Target, a DUF6894 domain-containing protein from an unclassified Sphingomonas: MPQYYFHIHNGSGLTPDEEGQDLPGPREAHAAALAGIRSLLAGEVDEGSLDLDGRLEITDALGEPVRTVPFAEAVAVTPPGRENR

Starting nanobody binder (both chains numbered sequentially): QVQLVESGGGLVQAGDSLRLSCAASGRTARVLIMGWFRQAPGKERERVASINVIFDRTDYADSVKGRFTISRDNAKRTLYLQMNTLKPEDTAVYYCAAIRSRDNTYWGQGTQVTVSS

Here is the predicted structure of the unmutated complex.
């Protein structure tokens, strides 16, 4: 199976993935990225904050870009309605 | 922001087991990797075991594979290192690390592990 690497860029900087993960293809790599981001954001919400500034960069075994997944792509956010009535 | 407090070190005989604990407090949500490092006198600090908290992947130094197990308890915000079949060369100060990025790592104070023959 092809190997994919999941590098995280956020306000703290870059955390490279040096080990990678074997997955059948880019679709599965994208699904894994979304799941990882959701897990990270859920932990943040448990601590009373949510910062969507950041992205996960997927590369292949040759270091070539496969996909960049912004944290905001992993969740749908509905702002509160305006109170004006 | 992150505070780490290790415990569980001590003096043991070769072949014994120890379990190290690391209690994490503060803002831990953006910690991407947690790990155990060790430093023996006159040597550089080396990685012993790590866990990527996003993908639940563990990694071990070759010298401890099969003997040491890293784990964590999210509810208690605690990282563990189960050290079995200890050898004199495992003698070191063991440090807990919380890694938010390549350039942003928090360290505990360390706990001494001494393995006599």
């Amino acid at each position: 199976m092809p190997q994919y690497y999941f590098h995280i860029h956020n306000g703290s900087g870059l955390t490279p993935d040096e080990e990678g993960q074997d997955l059948p293809g880019p679709r599965e790599a994208h699904a894994a990225a979304l799941a990882g981001i959701r897990s990270l954001l859920a932990g943040e919400v448990d601590e009373g904050s949510l910062d969507l500034d950041g992205r996960l960069e997927i590369t292949d075994a040759l270091g070539e870009p496969v996909r960049t997944v912004p944290f905001a792509e992993a969740v749908a956010v509905t702002p509160p309605g305006r109170e004006n009535r | 922001q992150v505070q780490l407090v290790e415990s569980g070190g001590g003096l043991v005989q070769a072949g014994d087991s120890l379990r190290l604990s690391c209690a994490a407090s503060g803002r831990t949500a953006r910690v991407l990797i947690m790990g155990w490092f060790r430093q023996a006198p006159g040597k550089e600090r080396e990685r012993v075991a790590s866990i990527n908290v996003i993908f639940d992947r563990t990694d071990y130094a070759d010298s401890v594979k099969g003997r040491f197990t890293i784990s964590r308890d999210n509810a208690k915000r605690t990282l563990y290192l189960q050290m079995n079949t200890l050898k004199p060369e495992d003698t070191a100060v063991y440090y807990c690390a919380a890694i938010r990025s390549r350039d942003n790592t928090y360290w505990g104070q360390g706990t001494q592990v001494t393995v006599s023959s």

Nothing here is measured in a lab: every structure and outcome is a computer prediction.

## Candidate 1

Are the binder mutations Arg27Gln and Arg30Asp bad news for binding?

Result: Yes, predicted binding falls far below the reference, our best design so far, which remains the starting nanobody. No reliable pose emerges. In CDR1, Arg27 only grazes the target, but Arg30 forms a salt bridge with target Glu44. Aspartate there plausibly turns attraction into repulsion.

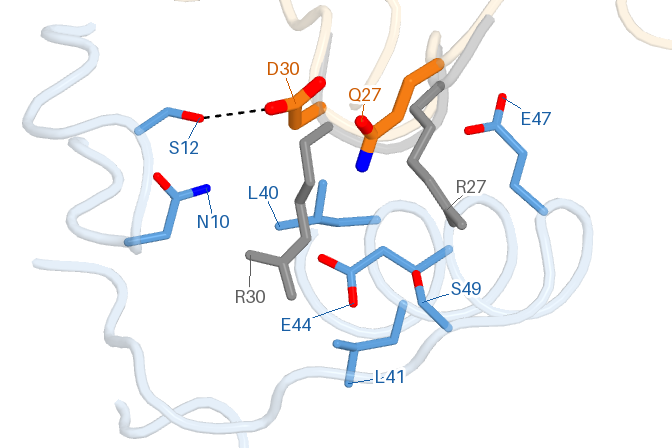
Arg27Gln and Arg30Asp near target Glu44 and Glu47, with old side chains gray, new ones orange and target residues blue. Only one of the repeated predictions is pictured each time, with dashes for its possible hydrogen bonds; some don't hold up in repeat predictions, and the text doesn't count them.

## Candidate 2

Do Leu32Tyr and Ser101Thr reduce affinity for the target?

Result: No, predicted affinity is about level, and the reference stays. Tyr32 keeps leucine's contacts with target Ile8 and Thr15 but misses Leu40. In CDR3, Thr101 loses serine's hydrogen bond to the target's Ser12 backbone. Binder Arg30 gains a salt bridge to target Asp51, so gains and losses may cancel.

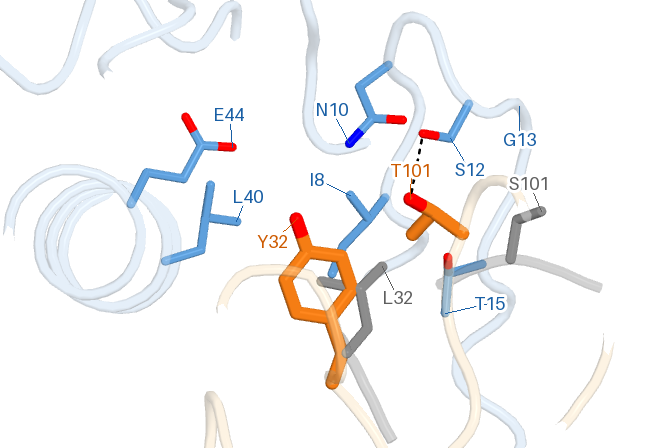
Leu32Tyr and Ser101Thr near target Ile8, Ser12 and Thr15.

## Candidate 3

How would you characterise the effect of Ala29Val and Phe55Ile?

Result: Strongly unfavourable: predicted binding drops sharply, and we discard both. Ala29 sits against target Glu44 and Glu47, while Phe55, in CDR2, lies on target Phe6 and Gly36. The candidate cannot be placed reliably. Valine may crowd its site, or isoleucine may poorly replace a flat ring.

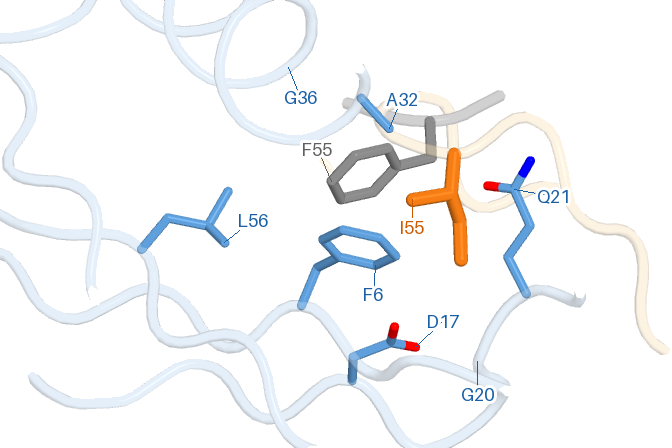
Phe55Ile near target Phe6 and Gly36.

## Candidate 4

Do Arg57Ile and Asp59Asn spell trouble?

Result: Yes, predicted binding suffers, so neither stays. Asn59 replaces a like-charge encounter with target Glu19 by a hydrogen bond. But Ile57 gives up arginine's salt bridge to target Asp17 and hydrogen bonds to the Gly20 backbone and Gln21. Those losses probably outweigh the relief.

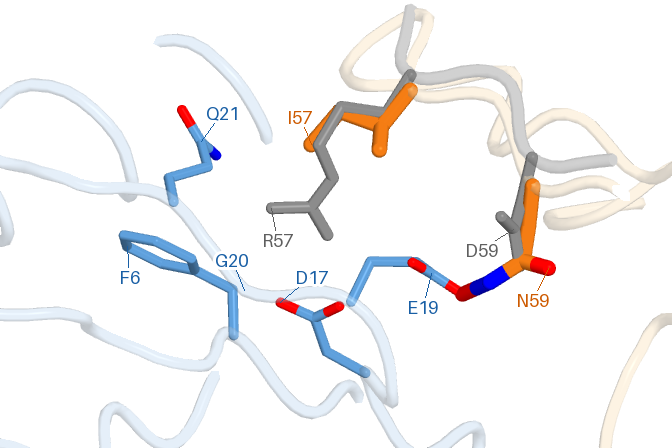
Arg57Ile and Asp59Asn near target Asp17, Glu19 and Gln21.

## Candidate 5

Do Leu32Tyr and Val53Leu lower affinity?

Result: No, they raise predicted affinity, giving a new reference. This time Tyr32 keeps all of leucine's contacts, with target Ile8, Thr15 and Leu40, and adds a hydrogen bond to Asn10. Binder Arg30 again pairs with target Asp51. Val53 only brushes target Ser39, and Leu53 makes no lasting contact. Tyrosine's hydroxyl looks useful, but candidate 2 suggests that context matters.

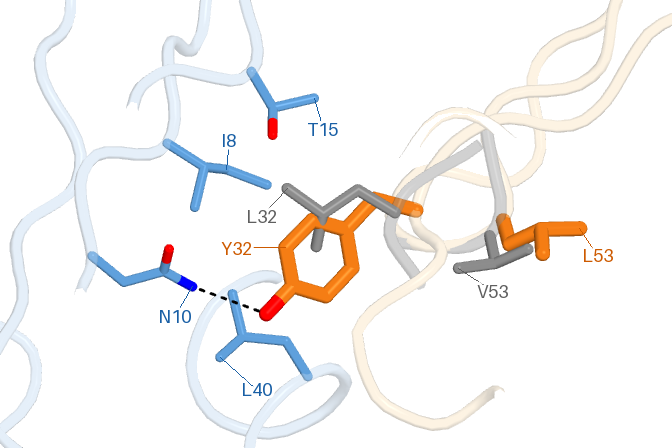
Leu32Tyr and Val53Leu, with target Ile8, Asn10, Thr15 and Leu40.

## Candidate 6

What do Tyr32Phe and Phe55Asn do to binding?

Result: They are very unfavourable in the prediction, and the reference stands. No dependable pose is found. Phe32 lacks the hydroxyl that reaches target Asn10, but so does the original leucine. That points suspicion at Asn55, which offers target Phe6 a small polar group in place of a ring.

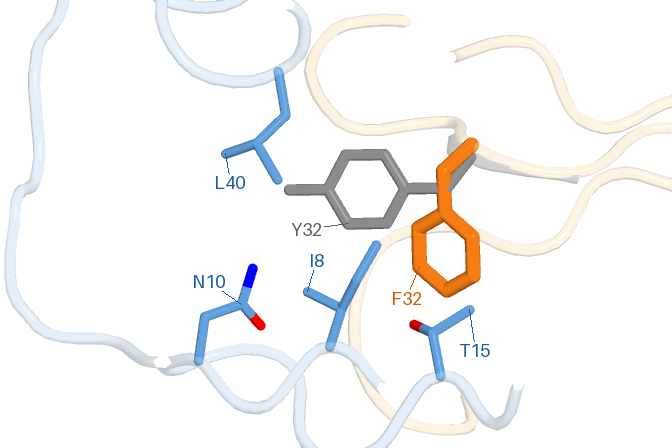
Tyr32Phe, laid onto the earlier design's pose, near target Asn10 and Leu40.

## Candidate 7

Are Ile54Val and Ile99Arg bad news?

Result: No, good news: predicted binding rises, and both enter the reference. Val54, though smaller, still rests on target Gly36 and Leu40. Ile99 has no stable contact, whereas Arg99 reaches target Pro16 and forms a salt bridge with Glu18. That pairing may help, though neither mutation is tested alone.

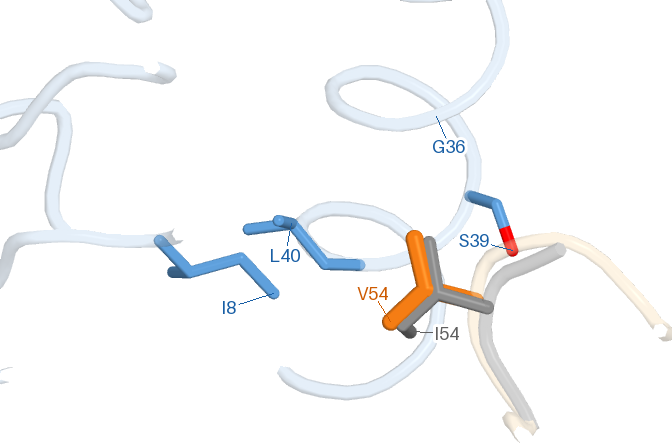
Ile54Val near target Gly36 and Leu40.

## Candidate 8

Do Ala29Tyr and Leu53His reduce affinity?

Result: Yes, predicted affinity falls, and both are dropped. Tyr29 still touches target Glu44 but loses alanine's contact and backbone hydrogen bond with Glu47. Binder Thr28 loses its bonds to that glutamate too. His53, like leucine, merely skims target Ser39, so the likelier cause is a bulky ring displacing CDR1.

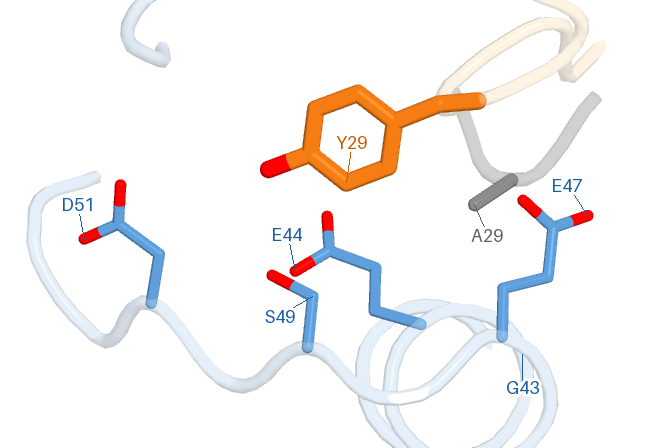
Ala29Tyr near target Glu44 and Glu47.

## Candidate 9

How would you describe the effect of Ala29Lys and Phe55Asn?

Result: Highly unfavourable: predicted binding collapses, and we keep the reference. No trustworthy pose remains. Lysine might suit target Glu44 and Glu47 in charge, but it needs far more room than alanine. Asn55 again removes the ring from target Phe6, so either mutation could be responsible.

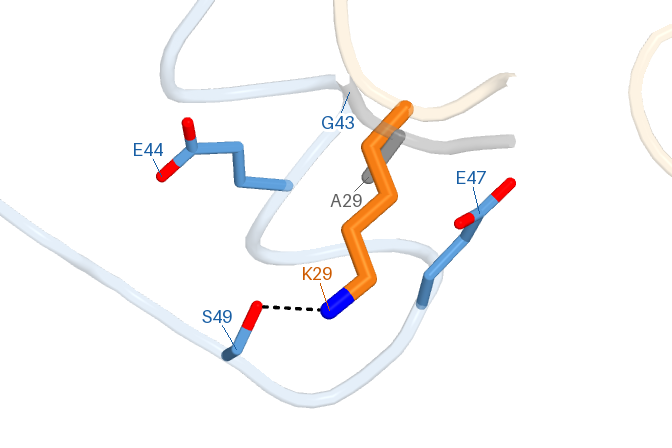
Ala29Lys near target Glu44 and Glu47.

## Candidate 10

Do Arg30Ser and Arg99Tyr hurt binding?

Result: Yes, modelled binding suffers, and the pair is set aside. Arg30's salt bridges to target Glu44 and Asp51 disappear, as does Arg99's to Glu18, and neither replacement holds a contact. CDR3 also loses backbone hydrogen bonds to target Leu14 and Thr15. Removing two positive charges plausibly loosens the grip on this acidic surface.

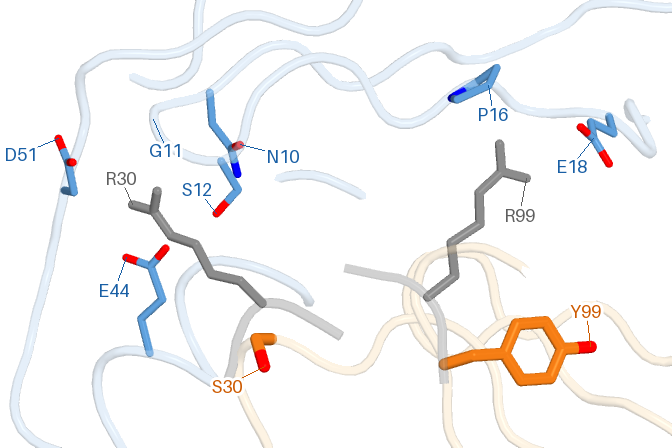
Arg30Ser and Arg99Tyr near target Glu18, Glu44 and Asp51.

## Candidate 11

Do Thr28Lys and Asp59Glu cost affinity?

Result: Yes, computed affinity declines, so the reference holds. Lys28 gains a salt bridge to target Glu47 but sacrifices threonine's hydrogen bonds to it, and binder Ala29 loses its contacts. Glu59 still faces the like charge of target Glu19. The new bridge seems a poor trade for a closely seated loop.

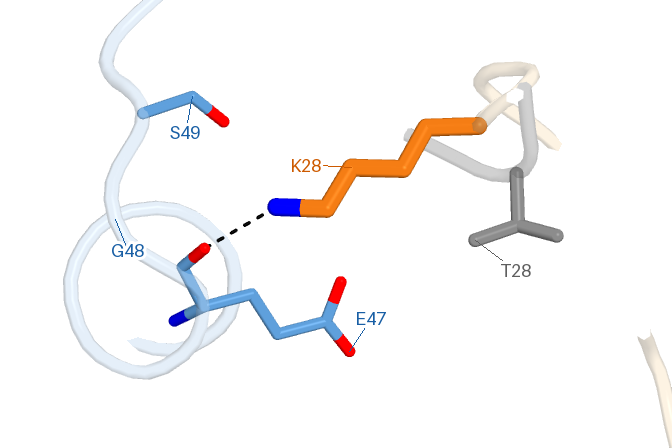
Thr28Lys near target Glu47, with the old binder laid onto the new pose.

## Candidate 12

What is the effect of Arg99Ile and Arg102Glu?

Result: Neutral: predicted binding hardly moves, and neither is adopted. Ile99 gives up the salt bridge to target Glu18. Glu102 keeps arginine's backbone hydrogen bond to target Leu14 and contact with Pro16, while also leaning on Leu14. Either the bridge matters little or Glu102 compensates.

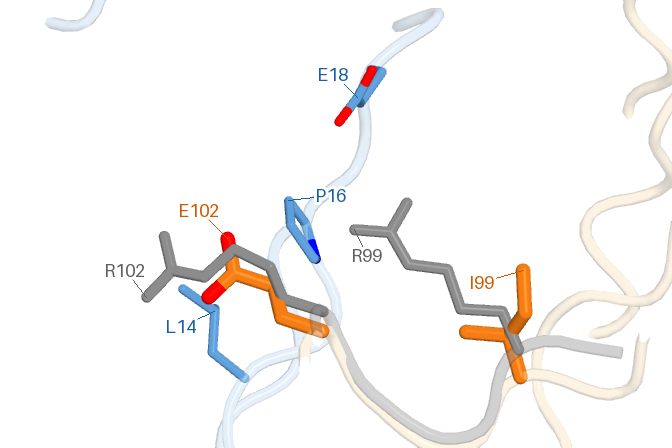
Arg99Ile and Arg102Glu near target Leu14, Pro16 and Glu18.

## Candidate 13

Are Arg30Asn and Tyr32Trp bad news for binding?

Result: Yes, predicted binding suffers badly, and both go. Asn30 makes only glancing contacts, without arginine's salt bridges to target Glu44 and Asp51. Trp32 still covers target Ile8, Thr15 and Leu40 but loses the hydrogen bond to Asn10. Nonpolar contact apparently cannot replace these polar links.

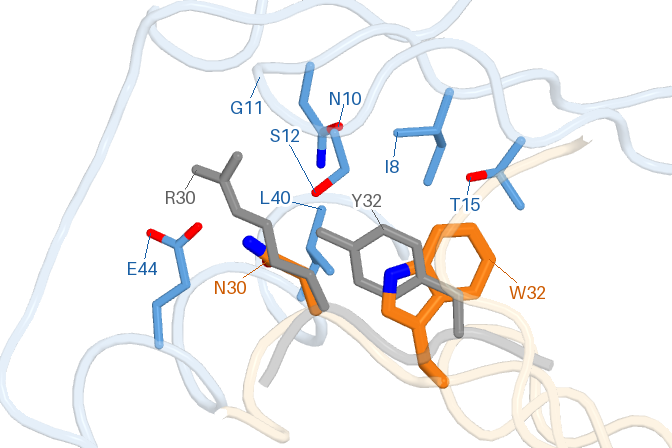
Arg30Asn and Tyr32Trp near target Asn10, Leu40 and Glu44.

## Candidate 14

Do Thr28Ser and Arg100Lys reduce affinity?

Result: No, predicted affinity is essentially unchanged, as is the reference. Ser28 retains threonine's hydroxyl and its hydrogen bonding to target Glu47. Lys100, like arginine, holds target Thr15 through its backbone. Both preserve the working chemistry, which probably explains the tie.

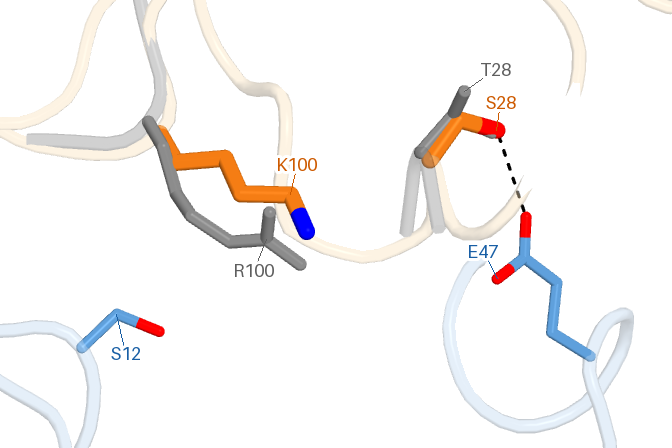
Thr28Ser and Arg100Lys, with target Ser12 and Glu47.

## Candidate 15

How would you characterise Ser50Ile and Arg100Glu?

Result: Favourable: predicted binding improves, and this becomes the reference. Glu100 keeps the backbone bond to target Thr15 and adds contact and a hydrogen bond with Ser12, whose hydroxyl suits a carboxylate. Ser50 has no stable contact, and Ile50 only grazes target Glu19. Glutamate is the more visible contributor, though an indirect effect of isoleucine remains possible.

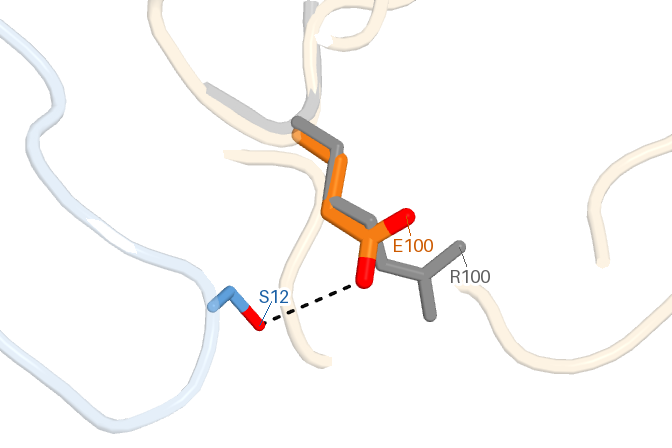
Arg100Glu near target Ser12.

## Candidate 16

Do Val54Gln and Ser101Phe spell trouble?

Result: Yes, predicted binding plunges, and neither is kept. The candidate has no convincing pose. Gln54 brings a polar group to valine's nonpolar seat on target Gly36 and Leu40. Phe101 puts bulk where serine hydrogen-bonds to the target's Ser12 backbone. Either could spoil the fit.

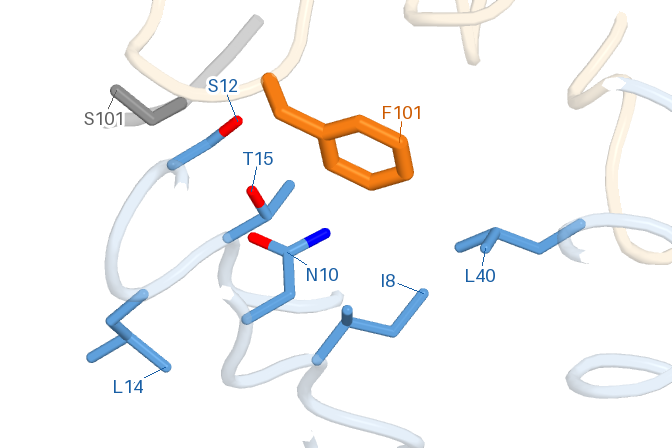
Ser101Phe near target Asn10, Ser12 and Leu14.

## What does this target want?

Candidate 15 is the best overall, predicted to bind far better than the start. It carries Leu32Tyr, Ser50Ile, Val53Leu, Ile54Val, Ile99Arg and Arg100Glu.

Final sequence: QVQLVESGGGLVQAGDSLRLSCAASGRTARVYIMGWFRQAPGKERERVAIINLVFDRTDYADSVKGRFTISRDNAKRTLYLQMNTLKPEDTAVYYCAARESRDNTYWGQGTQVTVSS

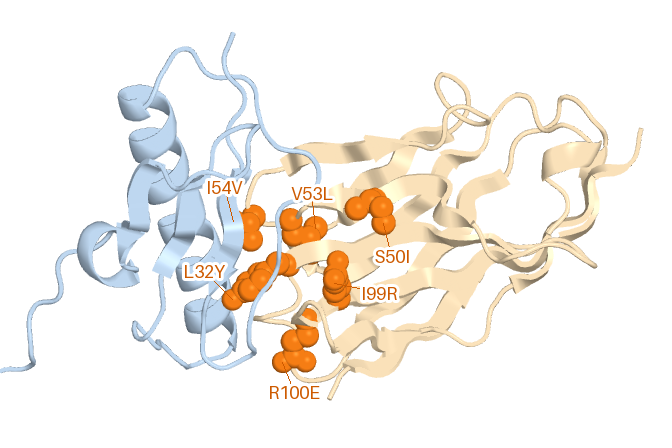
The final complex, with the target pale blue, the binder pale orange and mutated side chains as orange spheres.

Because mutations come in pairs, single-position lessons are inferences. The predictions favour a nonpolar centre: binder Tyr32 over target Ile8 and Leu40 with its hydroxyl at Asn10, valine or isoleucine at binder position 54, and binder Phe55 against target Phe6 and Gly36.

Around it, they favour binder arginines at 30, facing target Glu44 and Asp51, and at 57, facing Asp17. Framework Arg77 pairs with target Glu47, though it is never varied, while binder Arg99 seems less essential. Target Glu47 prefers threonine or serine at binder position 28 and alanine at 29. CDR3 grips target Leu14 and Thr15 through backbone bonds, with binder Glu100 and Ser101 engaging target Ser12.

The predictions disfavour replacing binder Arg30, Phe55 or Arg57, enlarging position 29, and adding charge that unseats CDR1.